The starting design was an antibody Fv modelled against archaeal 30S ribosomal protein S8, with loops from both chains gathered around a basic helix and the loop that follows it. The structures and binding outcomes described here were all computed, and none was measured.

Target: MAQFDHLASMLNHIINSKRVRKHECQFRPSNKLLVKVLEIMKDGGYIEEVKQVKDSRGGAIGIKLGKLNFCKAIKPRFNVKKENFDKYVRRYLPSRNLGIIIVSTTKGLMTHEEAIEQNLGGRLLAFCY

Starting design: VH: QVQLVQSGAEVKKPGSSVKVSCKASGGISDSYSVSWVRQAPGQGLEYLGWIFSISGATKYNEKFKGRVTITADKSTSTAYMELSSLRSEDTAVYYCARLDNADDEDEDEEEYWGQGTMVTVSS VL: DVVMTQSPLSLPVTLGQPASISCRSSQSLFSRYGTTALYWFQQRPGQSPRRLIYKVSKRASGVPDRFSGSGSGTDFTLKISRVEAEDVGVYYCMQDLQFPYTFGQGTKLEIK

Numbering is sequential along each chain rather than by an antibody scheme. Binder residues are marked HC (heavy chain) or LC (light chain), and unmarked residues belong to the target.

CDR-H2 lay across F70, R91, Y92, P94 and Y129, while CDR-H3 used its backbone to hydrogen-bond with K87 and R91. In CDR-L1, LC Y33 sat among D86, V89, R96, H112 and I116, flanked by LC R32 at E113 and LC T35 at D86. From CDR-L3, LC D96 formed salt bridges with R90 and R96.

The first trial, HC E105->F, ranked lower than the start. The glutamate had rested against Y88 and bonded to K87 through its backbone. The variant could not be placed reliably, so its contacts are unknown, but a bulky ring may suit this polar stretch of CDR-H3 poorly.

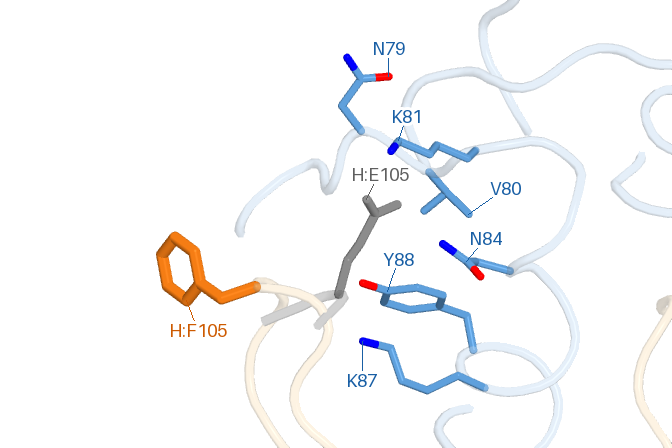
HC E105->F is laid onto the earlier pose near K87 and Y88, with the old side chain gray, the new one orange and target residues blue. Only one of the repeated predictions is pictured each time, with dashes for its possible hydrogen bonds; the text goes by what most predictions agree on, which may be fewer bonds.

With HC F52->W + HC E105->V, predicted binding was far weaker than for the start. HC F52 had lain against R91 and Y92, so this trial enlarged a contacting ring while also removing the CDR-H3 glutamate. No dependable pose emerged, and the loss cannot be assigned to either mutation alone.

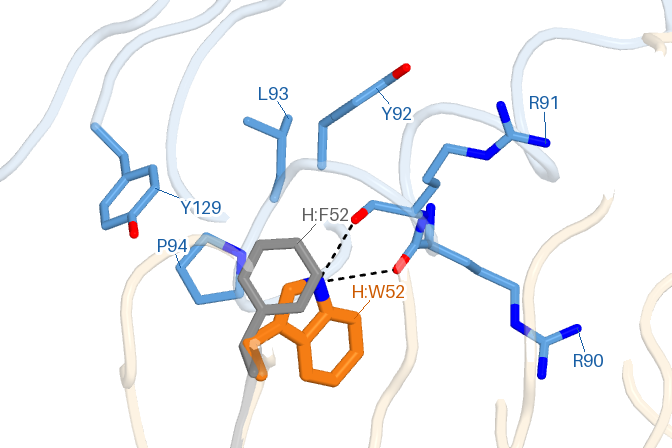
HC F52->W is shown beside R90, R91, Y92 and P94.

HC E105->P + LC Q98->E underperformed the start in silico, again with an uncertain pose. LC Q98 had made no lasting contact. Proline may have strained the backbone that met K87, although every replacement of HC E105 also removed a negative charge near a basic helix.

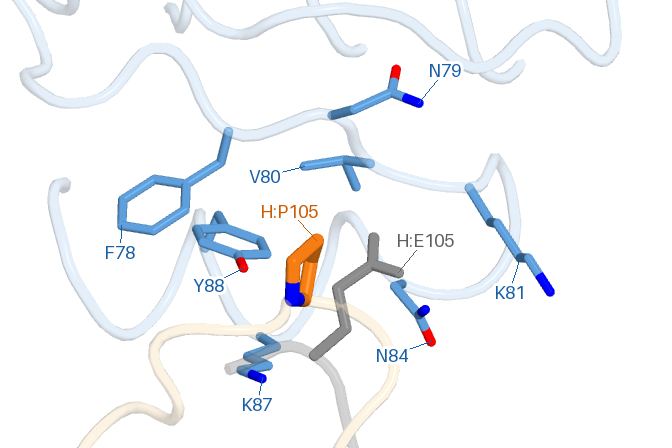
HC E105->P is shown near F78, N79, K87 and Y88.

HC F52->R + LC R32->K increased predicted affinity greatly and became the running best. HC R52 exchanged aromatic packing for a hydrogen bond to the R90 backbone. LC K32 kept the arginine's links to E113 and the R96 backbone and added a hydrogen bond to N97. Elsewhere, HC E109 gained a salt bridge with R91, and HC S31 lost its bond to that residue's backbone. Arginine plausibly suits the exposed carbonyls at a helix end, but the two mutations were not tested separately.

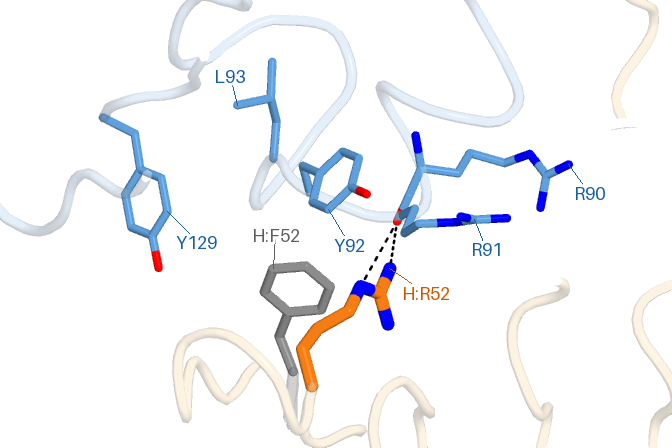
HC F52->R is shown with R90, R91, Y92 and L93.

Next, HC R52->D ranked far lower than the running best and gave no trustworthy pose. Aspartate cannot donate the hydrogen bond that arginine gave to the R90 backbone. Despite the basic residues nearby, this position probably faces carbonyl oxygens that disfavor an acid.

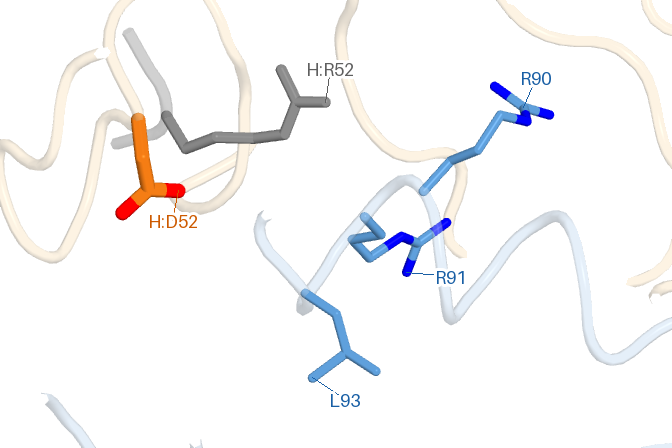
HC R52->D is laid onto the earlier pose beside R90, R91 and L93.

LC L97->F was predicted to be harmless but brought no gain, so leucine stayed. Both side chains only grazed R96, suggesting that this CDR-L3 position offers a ring little to pack against.

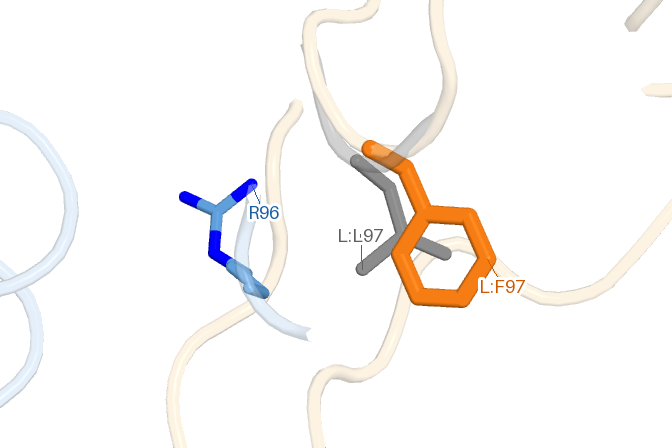
LC L97->F is shown next to R96.

Predicted affinity decreased sharply with LC Y33->W. Tryptophan kept the tyrosine's packing partners and its bond to the R96 backbone, but lost the hydrogen bonds to H112 and E113. Its neighbor LC K32 lost bonds to R96 and N97, while LC S31 gained one to D86 and LC D96 settled against R90. The pocket seems to favor tyrosine's size and hydroxyl over a larger aromatic surface.

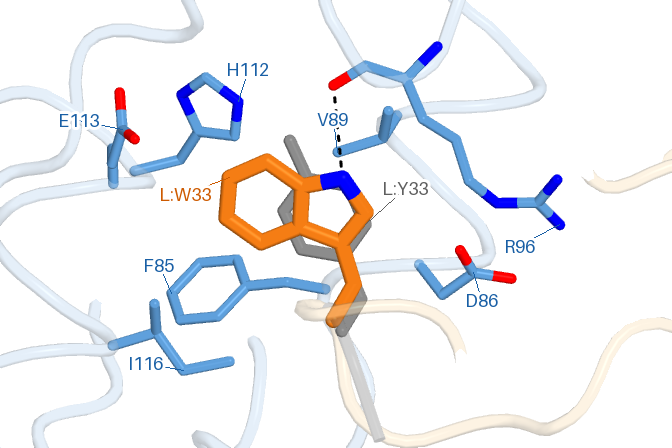
LC Y33->W is shown among D86, V89, R96, H112, E113 and I116.

LC T35->Y was predicted to be very harmful. Threonine had both touched and hydrogen-bonded to D86. The variant had no reliable pose, but crowding is a reasonable guess, since tyrosine carries its hydroxyl much farther from the backbone.

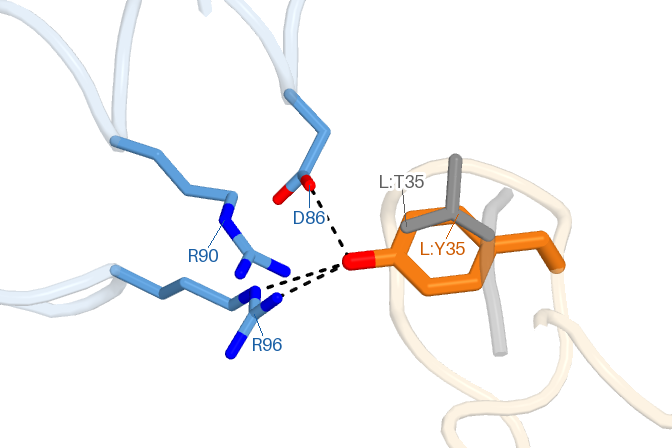
LC T35->Y is shown with D86, R90 and R96.

HC N101->Y outperformed the running best in silico and was carried forward. This CDR-H3 residue lay against R91 before and after, so the contacts alone do not explain the gain. An aromatic ring may offer arginine a broader surface and a cation–π interaction.

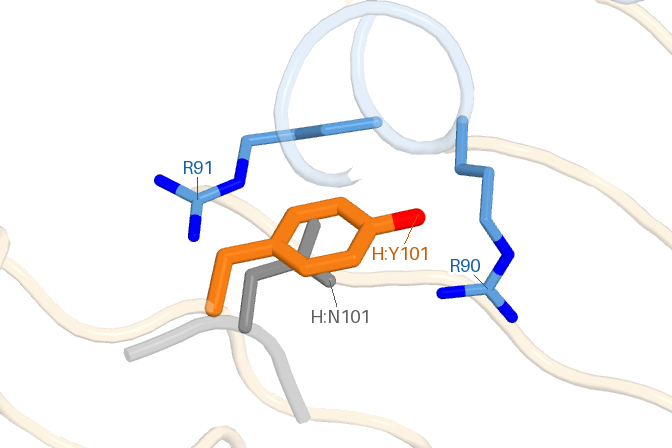
HC N101->Y is shown beside R90 and R91.

After HC E107->Q, predicted binding was about the same, and the mutation was not kept. Glutamate had bonded to K87 through its backbone, whereas glutamine only brushed that residue. Neither the bond nor the charge appeared to matter much here.

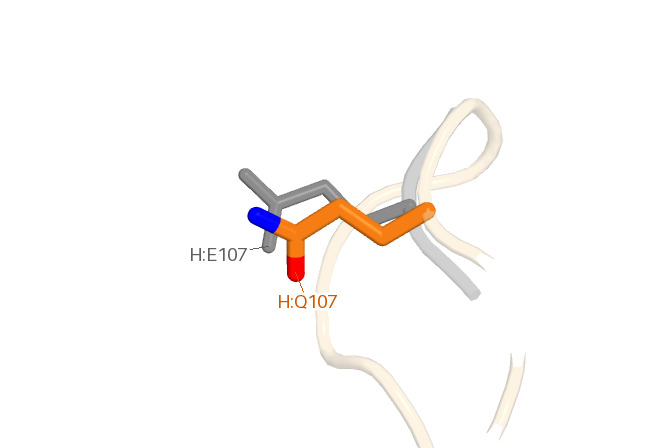
HC E107->Q is shown with no target residue close enough to be drawn.

HC S55->T ranked level with the running best, which kept its serine. Threonine stayed against F70 and reached F127 but gave up the hydrogen bond to Y129, while HC E105 gained one to Y88. These exchanges may have roughly cancelled.

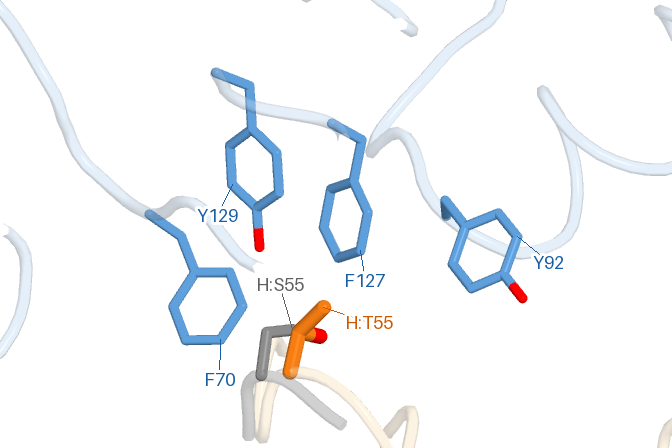
HC S55->T is shown among F70, Y92, F127 and Y129.

The trial of HC S31->D + HC A57->G gave stronger predicted binding and a new running best. In CDR-H1, a serine with no persistent contact became an aspartate salt-bridged to R91, while in CDR-H2 glycine gave up alanine's faint touch on Y129. HC R52 gained a bond to the R91 backbone, HC E109 lost its bridge to R91, and HC I54 lost contact with F127. The new charge pair is a plausible cause, but added loop flexibility from glycine cannot be excluded.

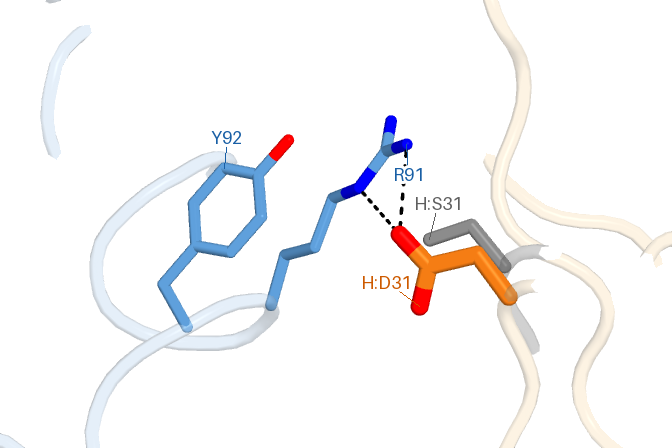
HC S31->D is shown beside R91 and Y92.

LC S31->Y + LC A37->E decreased predicted affinity. Tyrosine extended the serine's packing on R96 to D86. Glutamate, replacing an alanine that scarcely met R96, formed a salt bridge with R90 but also came close to the like-charged D86. Around R90, LC Y39 and LC D96 gained contacts as HC E109 lost its bridge. HC K59 bonded to the P94 backbone, while LC K32 lost its links to R96 and E113. Repulsion and these losses may have outweighed the additions, though neither mutation was isolated.

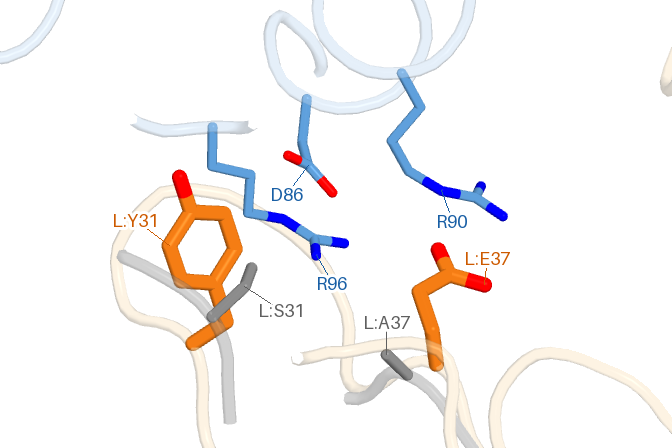
LC S31->Y + LC A37->E is shown with D86, R90 and R96.

HC E109->Q + LC K32->S underperformed the running best by a wide margin in silico. Glutamine lost the salt bridge to R90 and only skimmed K87, and the short serine kept none of lysine's contacts with R96, N97 and E113. HC E105 also let go of F78, N79 and K87. New contacts from HC D103 to F78, and from LC Y39 and LC D96 to R90, did not make up the difference. Lost charge pairing is a likely reason, with each mutation's share unknown.

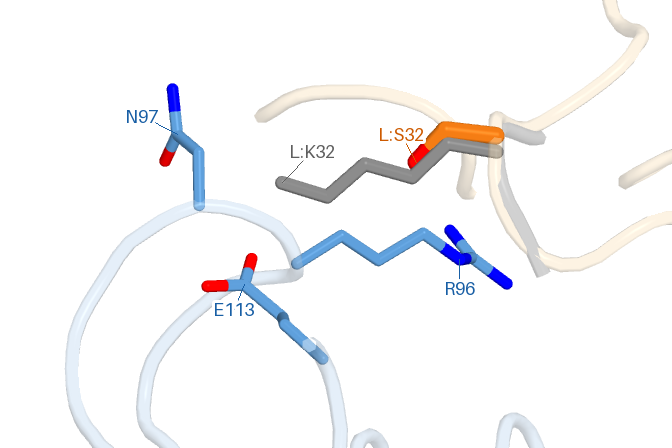
LC K32->S is shown near R96, N97 and E113.

HC A102->S left predicted affinity essentially unchanged and was not adopted. Both residues bonded to R91 through the backbone, which probably explains why either small side chain served. LC Y39 and LC D96 again picked up R90, without evident benefit.

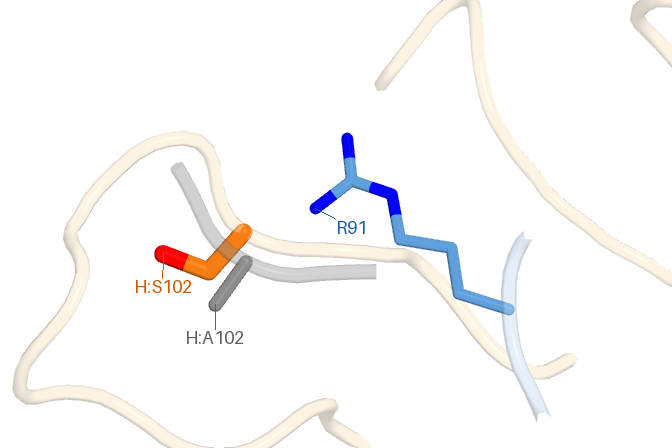
HC A102->S is shown next to R91.

LC T35->S was predicted to be neutral, and threonine was retained. Serine preserved the packing and hydrogen bond with D86, consistent with a small hydroxyl residue being enough. Nearby, LC S31 shifted from R96 to D86 and LC Y33 reached F85, while LC K32 and HC E105 lost their bonds to the backbones of R96 and N97, respectively.

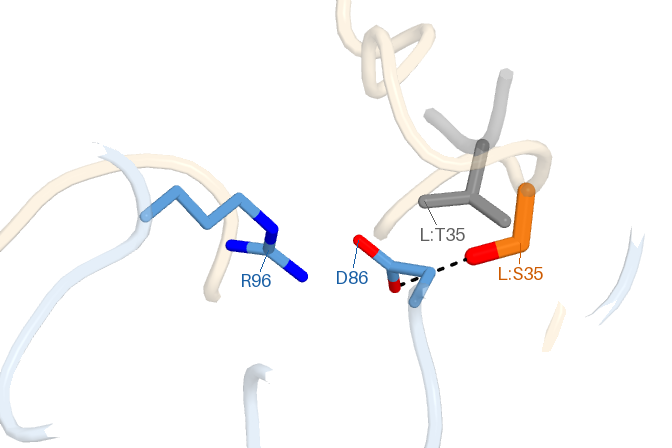
LC T35->S is shown with D86 and R96.

The best design overall carried HC S31->D + HC F52->R + HC A57->G + HC N101->Y + LC R32->K. It ranked far higher than the start, and its interface was predicted with confidence.

Final design: VH: QVQLVQSGAEVKKPGSSVKVSCKASGGISDDYSVSWVRQAPGQGLEYLGWIRSISGGTKYNEKFKGRVTITADKSTSTAYMELSSLRSEDTAVYYCARLDYADDEDEDEEEYWGQGTMVTVSS VL: DVVMTQSPLSLPVTLGQPASISCRSSQSLFSKYGTTALYWFQQRPGQSPRRLIYKVSKRASGVPDRFSGSGSGTDFTLKISRVEAEDVGVYYCMQDLQFPYTFGQGTKLEIK

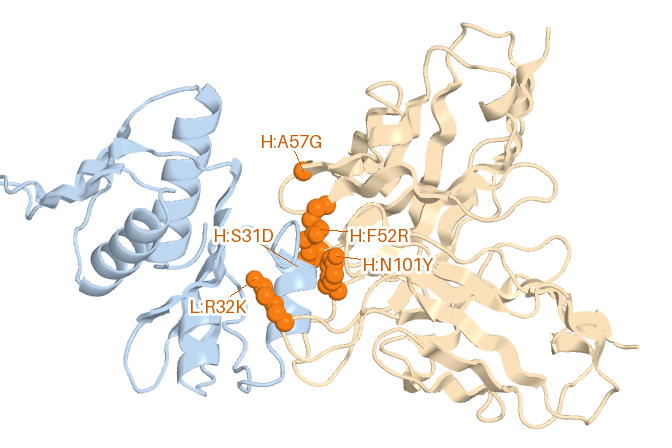
The whole final complex is shown with the target pale blue, the binder pale orange and the side chains that differ from the start as orange spheres.

Against this target, the predictions favor a heavy chain that surrounds R91, with acids at HC D31 and HC D103, an aromatic ring at HC Y101, and a backbone hydrogen bond from a small residue at HC position 102. They favor a long hydrogen-bond donor, HC R52, for the backbone of R91 and L93, along with glutamates at HC E105 beside F78, N79 and K87 and at HC E109 opposite R90. HC W50 and HC I54 supply packing on P94 and F70. On the light chain, the preferred arrangement has LC Y33 bonded to H112 and E113, LC K32 reaching N97 and E113, threonine or serine at LC position 35 for D86, and LC D96 paired with R96. Support for HC D31, HC E109 and LC K32 comes only from paired mutations, and HC W50, HC I54, HC D103 and LC D96 were never varied.

The predictions disfavor aspartate at HC position 52, larger rings at LC positions 33 and 35, and nonpolar replacements for HC E105. Less certainly, they argue against placing an acid near D86 or stripping the charges that meet R90 and E113. The substitutions tried at HC positions 55, 102 and 107 and LC position 97 were tolerated but offered no predicted gain.